Variants of an antibody Fv against the Ras-associating domain of Ras and Rab interactor 2

The starting design was an antibody Fv modelled across the strands of the Ras-associating domain of human Ras and Rab interactor 2. All structures and outcomes here are model predictions, untested by experiment. Numbering is sequential along each chain and follows no antibody scheme.

Target: FQNYLRVAFQEVNSGCTGKTLLVRPYITTEDVCQICAEKFKVGDPEEYSLFLFVDETWQQLAEDTYPQKIKAELHSRPQPHIFHFVYKRIKN

Starting design: VH: QVQLQESGAGLVKPSETLSLTCGVAGGSISSYDWSWIRQPPGKGLEWIGEILYLGLTSYNPSLKSRVTISVDTSKSQFSLKLSSVTAADTAVYYCAREATFETGSILFDYWGQGTLVTVSS VL: DIQMTQSPSILSASVGDRVTITCRASQSIGSYLAWYQQKPGKAPTLVIYDASTLQSGVPSRFSGTESGTEFTLTISSLQPDDFATYYCQQSLDTPFTFGQGTKLEIK

Computed backbone of the complex, before any changes:
């Protein structure tokens, strides 16, 4: 299986850069954060995390969660739900 | 059925700001991501930028310093401002809805009819 | 930025012909490739997404294939309604980029 995960990198303010990552199905949030830190050339990766925005709310994803599983669950809902995975600073 | 309609001045003077609004009918503006795309006469398509439903924006680096995209959910509209225009900015401007499929592909499934903006003295 | 190069720029063909339009990406994009059709004075319309999946309502004479970084749009038996300009678009990363277009003309 080819598995893809789209991530928006939010720097400061309201701007972002979107990238689609080729990932294995069981990739952890910790691994995604490591890939993002390298891809977006972040100098202080410990200050960043992966967040989920869905239902107008933010949720910081714990390092031992599985974004592909979360994506699959969101797609299985009776109604389509727009959501975004966002790599951003924890304090914002 | 979702319908998109661009509006704004069709003639803009050099060095001024191009300003367009896209009205969205037949669907919720806050449930989707939206793009602006332009096409100079007789030429190809250029993606200008997007606004995600969470409010984040992403702009083509070639235009980034001059572009602002915003949304007004109460009016069901999103807007484009392009500052410091020159003749090179003469184009048909389209607004478009982004469709996201299970694979994460970003596609433009609904387009406005397009509006020609001419930059001329 | 990912560059998309289309060929040919202009293709002359007759009703009933089989035609192929090619798009090449400057780097690997997986299957993140869409094809659009644009008629004069109109907005583009989506024909194919994910390199080979037909959009709803698109005739089955349209097909797409991929090999590495090369993508093709094929029309198996050209109809009068198919004369238009075709664009490919990569949907992998921002900025999203289009090929320069292929104008399909009546011979």
């Amino acid at each position: 299986f080819q598995n893809y995960l789209r991530v928006a990198f939010q720097e400061v303010n309201s701007g972002c850069t979107g990238k689609t990552l080729l990932v294995r199905p069981y990739i952890t949030t910790e691994d995604v954060c490591q890939i993002c830190a390298e891809k977006f050339k972040v100098g202080d990766p410990e200050e960043y995390s992966l967040f989920l925005f869905v239902d107008e709310t933010w949720q910081q994803l714990a390092e031992d969660t599985y974004p592909q599983k979360i994506k699959a669950e969101l797609h299985s809902r009776p109604q389509p739900h727009i959501f975004h995975f966002v790599y951003k600073r924890i304090k914002n | 059925q979702v319908q998109l309609q661009e509006s704004g001045a069709g003639l803009v003077k050099p060095s001024e700001t191009l300003s367009l609004t896209c009205g969205v009918a037949g669907g919720s503006i806050s449930s989707y991501d939206w793009s602006w795309i332009r096409q100079p006469p007789g030429k190809g398509l250029e993606w200008i930028g997007e606004i995600l439903y969470l409010g984040l924006t992403s702009y083509n680096p070639s235009l980034k310093s001059r572009v602002t995209i915003s949304v007004d959910t109460s009016k069901s509209q999103f807007s484009l401002k392009l500052s410091s225009v020159t003749a090179a900015d003469t184009a048909v401007y389209y607004c478009a809805r982004e469709a996201t499929f299970e694979t994460g592909s970003i596609l433009f499934d609904y387009w406005g009819q397009g509006t020609l903006v001419t930059v001329s003295s | 930025d990912i560059q998309m190069t289309q060929s040919p720029s202009i293709l002359s063909a007759s009703v009933g012909d089989r035609v192929t339009i090619t798009c090449r990406a400057s780097q690997s994009i997986g299957s993140y490739l869409a094809w659009y059709q644009q008629k004069p004075g109109k907005a583009p319309t989506l024909v194919i997404y994910d390199a080979s999946t037909l959009q709803s309502g698109v005739p089955s004479r349209f097909s797409g294939t991929e090999s590495g970084t090369e993508f093709t749009l094929t029309i198996s038996s050209l109809q009068p309604d198919d004369f238009a300009t075709y664009y490919c678009q990569q949907s992998l990363d921002t900025p999203f980029t289009f090929g320069q277009g292929t104008k399909l003309e009546i011979k």

Heavy-chain Y53 and L54 lay on a patch formed by target F53, W58, I82 and H84. Heavy-chain T57 paired its backbone with target S14 and C16, while light-chain L92 and T94 did so with target T20 and G18. Each step below was compared with the parent, the best design up to that point.

In step 1, heavy-chain S58T+T100I+T103S with light-chain Y32F left computed binding about the same. Heavy-chain T58 lacked the serine's hydrogen bond to target C16, and light-chain F32 kept target Y4 but lost T20. The other two positions hardly reached the target, and the parent was kept.

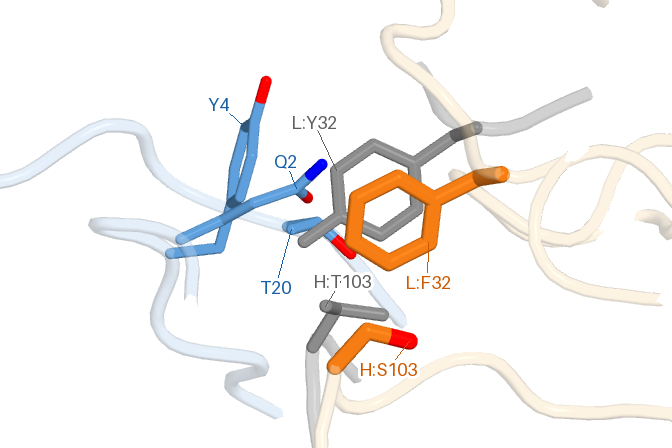
Light-chain Y32F and heavy-chain T103S with target Q2, Y4 and T20, showing old side chains in gray, new ones in orange and target residues in blue. Throughout, dashed lines are the polar contacts of just the one model drawn; the text goes by what most predictions agree on, which may be fewer bonds.

Step 2, heavy-chain Y53Q+L56I+E102D with light-chain L92D, was predicted to bind far more weakly and was discarded. All four original residues had touched the target. The variant could not be placed reliably, so contacts cannot identify the cause.

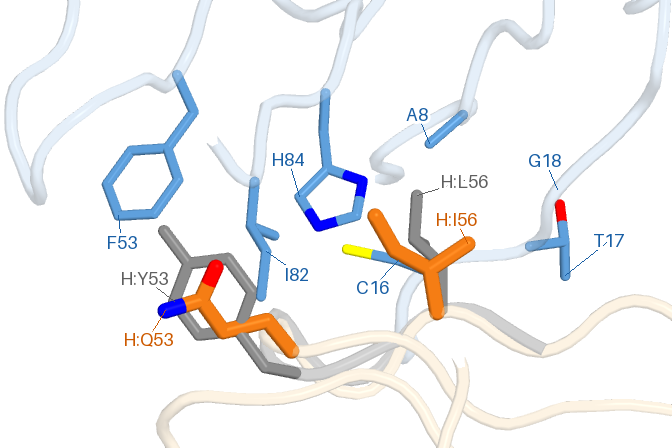
Heavy-chain Y53Q+L56I with target C16, F53 and I82, the old binder overlaid on the new pose.

Computed binding also fell sharply in step 3, heavy-chain L54V+L56H with light-chain S91A+L92Y. The replaced leucines had rested against target residues including W58, C16 and T20. Again the new position of the Fv was too uncertain to interpret, and the parent stayed.

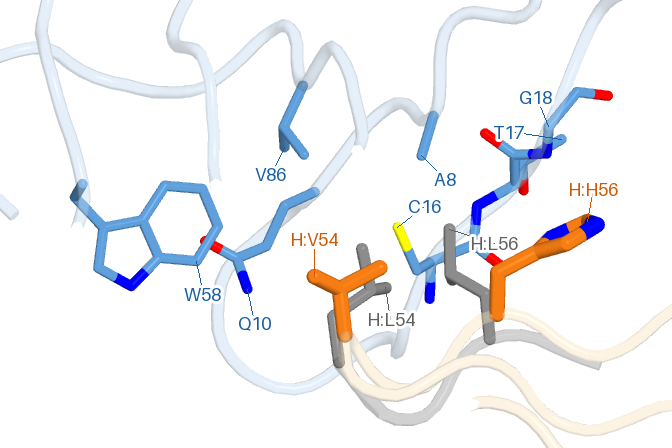
Heavy-chain L54V+L56H with target Q10, C16 and W58, the old binder overlaid on the new pose.

Step 4, heavy-chain Y53Q with light-chain Y32F, was predicted to bind far more tightly and became the parent. The glutamine stayed on target F53 and I82, giving up H84 and a hydrogen bond to the I82 backbone. The phenylalanine still covered target Y4 and T20. These contacts do not explain so large a gain, and neither substitution was tried alone.

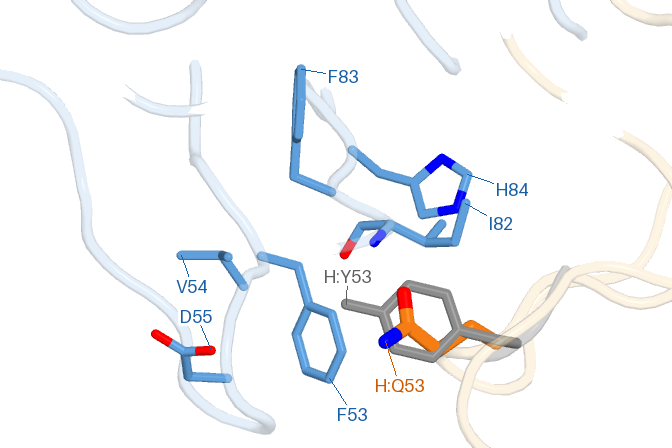
Heavy-chain Y53Q with target F53, I82 and H84.

With heavy-chain L54S+S58D+E98R+G104D in step 5, computed binding went up, and all four were carried forward. Heavy-chain S54 kept target F53 and W58 but left H84, while heavy-chain D58 moved its hydrogen bond from the backbone of target C16 to that of G18. Heavy-chain D104 formed a salt bridge with target K71. The new bonds may have outweighed two apparent costs: heavy-chain R98 sat near the similarly positive target R6, and light-chain D93 lost its salt bridge to target K19.

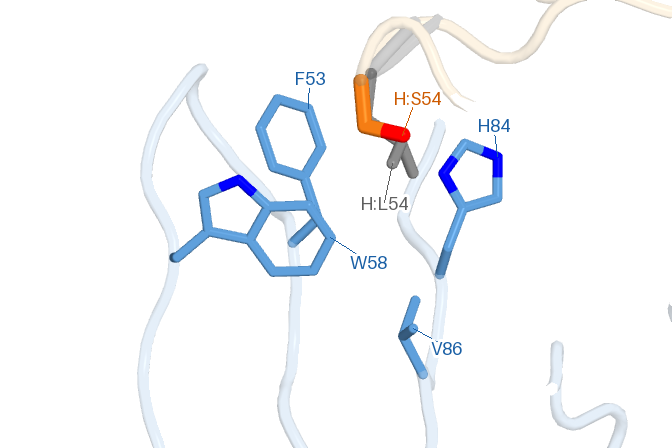
Heavy-chain L54S with target F53, W58 and H84.

Step 6, heavy-chain T57V+D58W, was computed to be unfavorable and was dropped. The tryptophan reached target R6 and A8 but lacked the hydrogen bond to G18, and the valine lost backbone pairing with target S14. Added bulk seemed a poor exchange for these bonds.

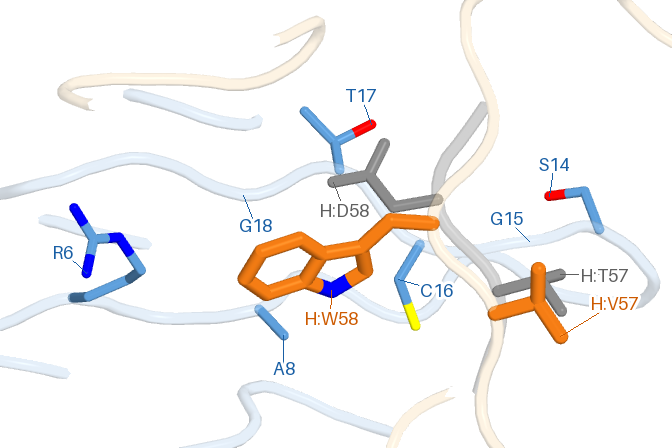
Heavy-chain T57V+D58W with target R6, S14, C16 and G18.

Heavy-chain L56I+T100I, in step 7, was expected to be a weaker binder. Heavy-chain I100 spread onto target P80 and H81, but heavy-chain I56 traded target S14 for W58, and the neighboring backbone bond to S14 disappeared. Branching close to the backbone may have disturbed that pairing. The parent remained.

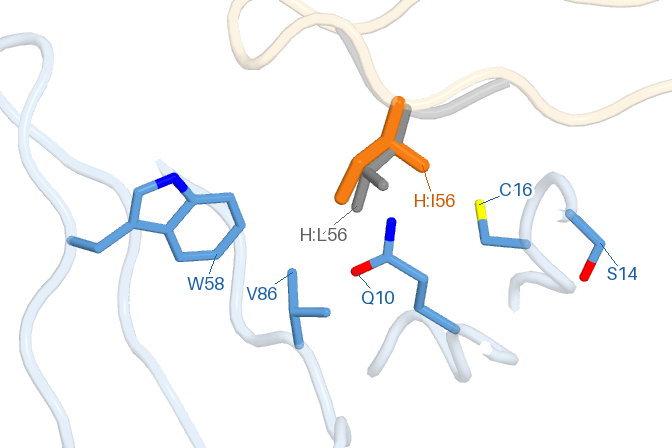
Heavy-chain L56I with target Q10, S14, C16 and W58.

Step 8, heavy-chain S54G with light-chain T94S, made little difference to predicted binding and was not kept. The glycine only grazed target F53 and W58. The serine preserved the threonine's hydrogen bonds to target G18 and K19, suggesting that the methyl group was dispensable.

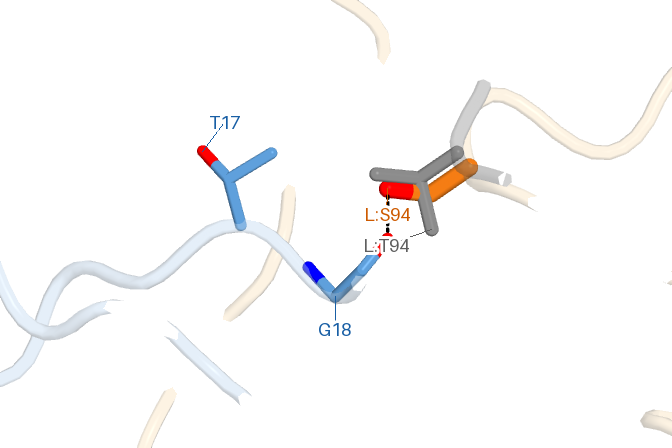
Light-chain T94S with target T17 and G18.

Computed binding held level with heavy-chain E102G+D104A in step 9, leaving the parent in place. The glutamate had only brushed target H75. The alanine lost the salt bridge to target K71 but kept a backbone bond to R6, so the charge pair appeared not to be essential.

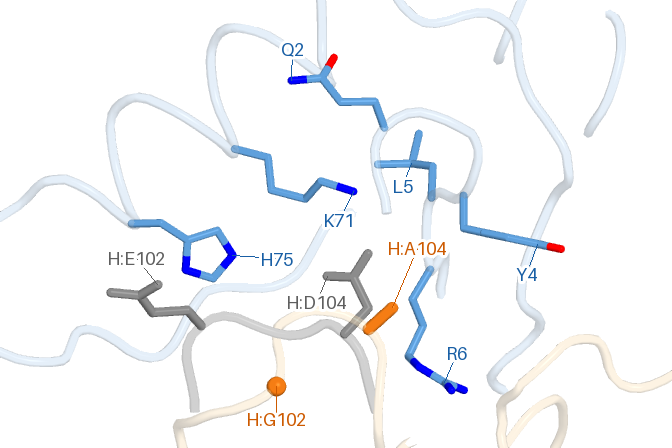
Heavy-chain E102G+D104A with target R6, K71 and H75.

Step 10, heavy-chain L56Y+T57Q, was predicted to bind more weakly and was set aside. The tyrosine extended to target W58 and K88, and the glutamine added a hydrogen bond to S14. Meanwhile heavy-chain T100 left target I82, and heavy-chain D104 lost its bond to target R6. Local gains may have come at the expense of fit elsewhere.

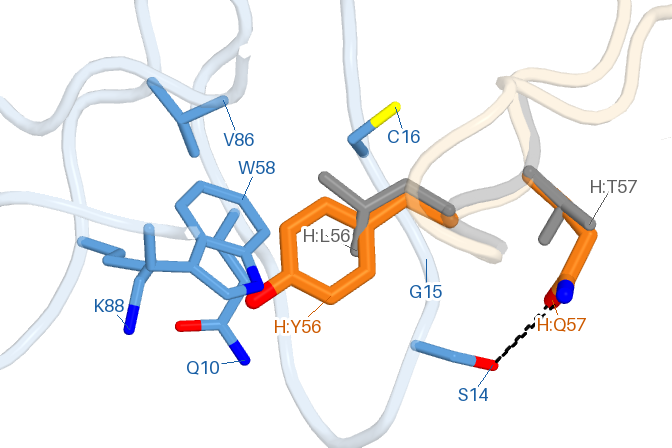
Heavy-chain L56Y+T57Q with target S14, W58 and K88.

In step 11, heavy-chain T57Q with light-chain D93H lowered computed binding slightly and was not adopted. The glutamine again bonded to target S14, and the histidine kept the aspartate's contacts while also leaning on target T20. The same heavy-chain contacts with target I82 and R6 were lost as in step 10, though no clear cause emerged.

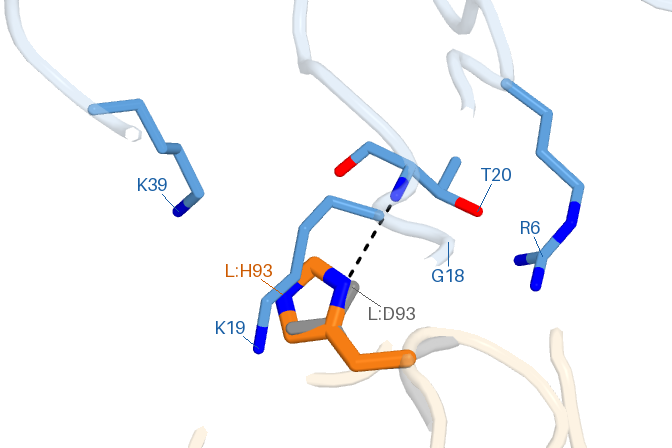
Light-chain D93H with target K19 and T20.

Step 12, heavy-chain S54L+E102G, was computed to be unfavorable, so the serine stayed. The leucine regained target H84, while heavy-chain D104 loosened against target R6 and K71. Because E102G had been tolerated in step 9, the larger hydrophobic leucine was the likelier cause.

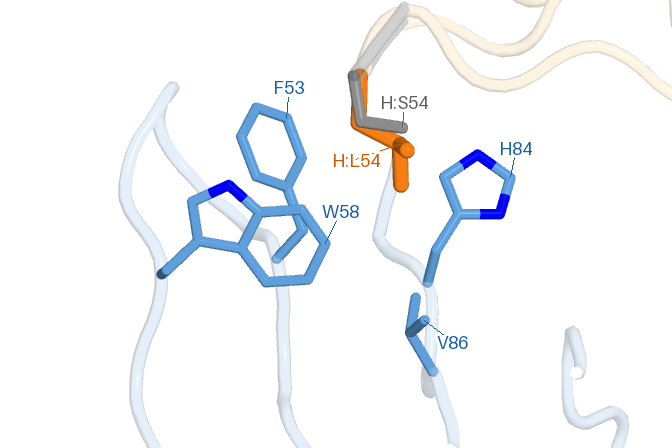
Heavy-chain S54L with target F53, W58 and H84.

Heavy-chain S54V with light-chain T94Y, in step 13, was expected to be a weaker binder and was dropped. The valine touched the same residues as the serine. The tyrosine lay against target G18 without any of the threonine's hydrogen bonds, plausibly because its ring left no room for close backbone pairing.

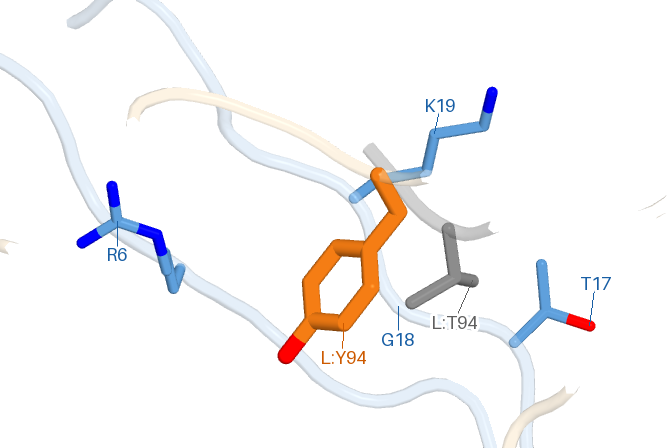
Light-chain T94Y with target G18 and K19.

Step 14, heavy-chain D33H with light-chain F32T, was predicted to bind about as tightly as the parent, which stayed. The histidine rested on target H84 in place of a hydrogen bond, and the threonine lost target T20. New bonds from heavy-chain Q53 and S54 to target I82 and H84 may have compensated.

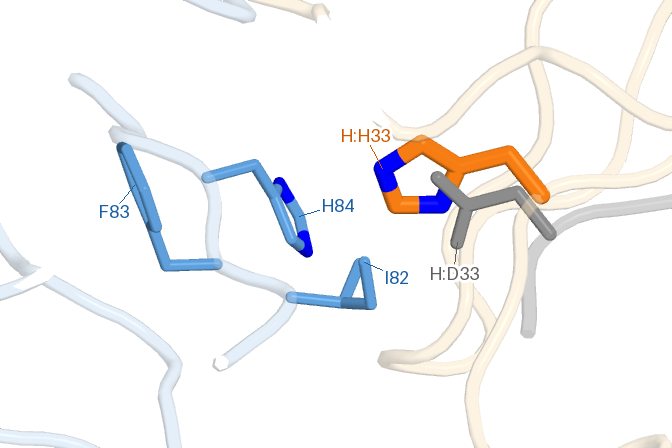
Heavy-chain D33H with target I82 and H84.

Heavy-chain Q53M+E102V was computed to be roughly neutral in step 15 and was not retained. The methionine covered target I82 and H84 as well as F53, while the valine made no lasting contact. More hydrophobic coverage of this patch brought no evident benefit.

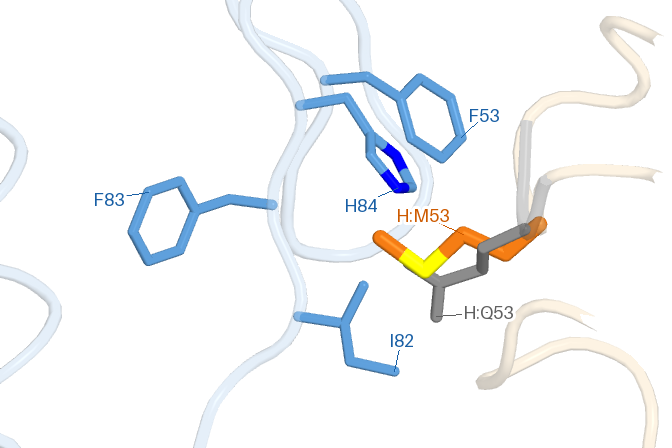
Heavy-chain Q53M with target F53, I82 and H84.

In step 16, heavy-chain S54N+E102G left computed binding about level and the parent unchanged. Like serine, asparagine sat on target F53 and W58. This variant differed from step 12 only at heavy-chain position 54, so the predictions preferred the polar amide to leucine, despite the aromatic surroundings.

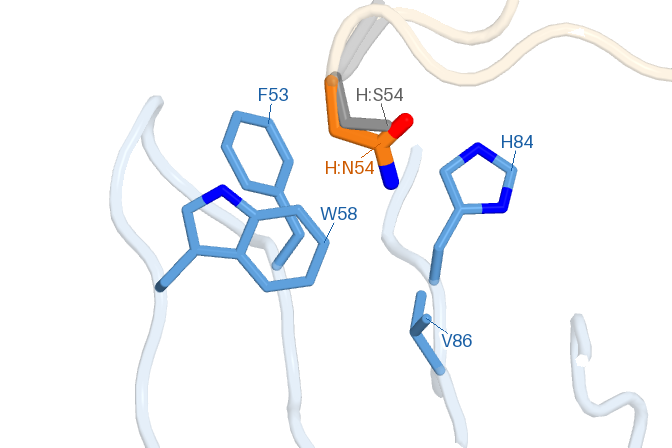
Heavy-chain S54N with target F53 and W58.

Step 17, heavy-chain Q53Y+R98E+T100I with light-chain L92R, was expected to bind comparably and was not carried forward. The tyrosine recovered its bond to target I82, the like-charge pairing with target R6 disappeared, and light-chain R92 kept the leucine's backbone bonds. Contacts lost by heavy-chain D104 may have offset this. The tolerated return of tyrosine cautions against crediting step 4 to glutamine alone.

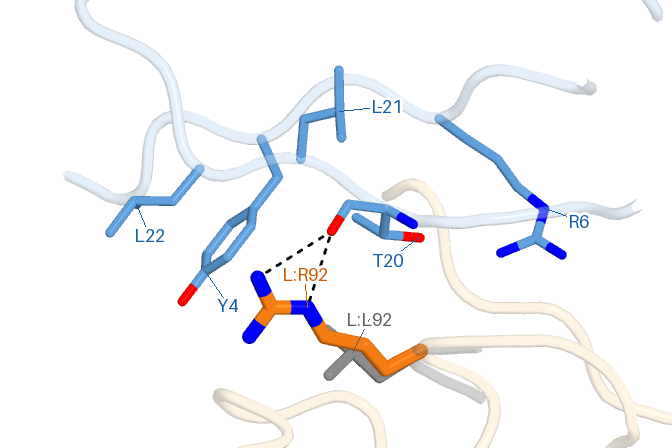
Light-chain L92R with target Y4, R6 and T20.

Computed binding went up slightly with heavy-chain E102P+I106V in step 18, which became the parent. The proline settled against target H75, which the glutamate had scarcely reached. The valine stayed on target R6, now joined by light-chain F96. A stiffer loop or the smaller side chain beside R6 may have helped.

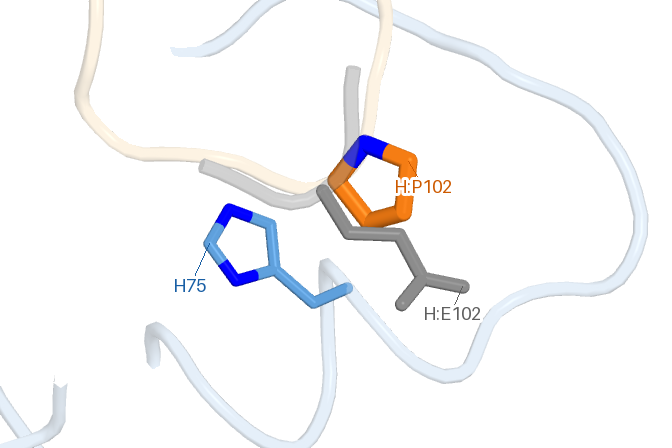
Heavy-chain E102P with target H75.

Step 19, heavy-chain L56S+D58L, was predicted to bind more weakly and was rejected. Heavy-chain L56 had spanned target Q10, S14, C16, W58 and V86, whereas serine only skimmed part of that surface. Heavy-chain L58 lacked the hydrogen bond to target G18, and backbone pairing with target S14 was lost. Either substitution could have been responsible.

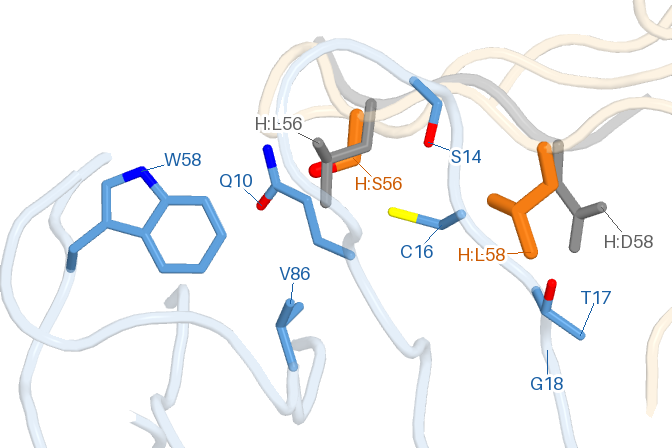
Heavy-chain L56S+D58L with target Q10, C16, G18 and W58.

The best design overall came from step 18 and was predicted to bind far more tightly than the start, with a confidently modelled interface. It carried heavy-chain Y53Q+L54S+S58D+E98R+E102P+G104D+I106V and light-chain Y32F.

Final design: VH: QVQLQESGAGLVKPSETLSLTCGVAGGSISSYDWSWIRQPPGKGLEWIGEILQSGLTDYNPSLKSRVTISVDTSKSQFSLKLSSVTAADTAVYYCARRATFPTDSVLFDYWGQGTLVTVSS VL: DIQMTQSPSILSASVGDRVTITCRASQSIGSFLAWYQQKPGKAPTLVIYDASTLQSGVPSRFSGTESGTEFTLTISSLQPDDFATYYCQQSLDTPFTFGQGTKLEIK

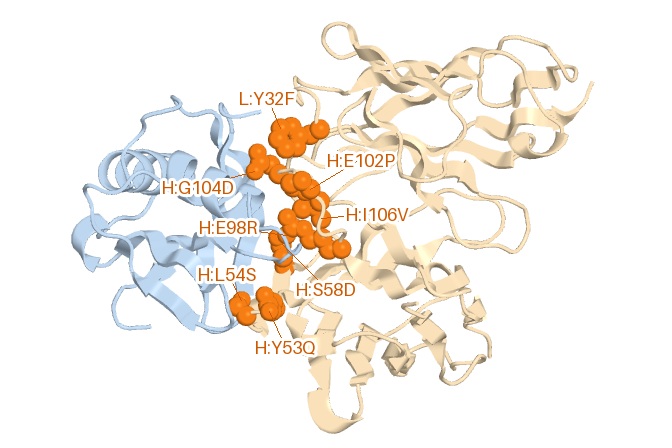
The whole final complex, with the target in pale blue, the binder in pale orange and side chains that differ from the start as orange spheres.

The predictions favor a binder that hydrogen-bonds along the target backbone from S14 to T20, through heavy-chain T57 and D58 and light-chain positions 92 to 94. They favor a small hydroxyl side chain at light-chain 94, aspartate over hydrophobic bulk at heavy-chain 58, and leucine and threonine at heavy-chain 56 and 57. Every variant that replaced either of those last two had lower computed binding, although other substitutions always came along.

Against target F53 and W58, the predictions favor a small or polar residue at heavy-chain 54. Heavy-chain Q53 and light-chain F32 were favored together, though both positions accepted alternatives, and proline facing target H75 may add a little. The changes to avoid are leucine and possibly valine at heavy-chain 54, and large rings that add contact at the cost of hydrogen bonds to the target backbone.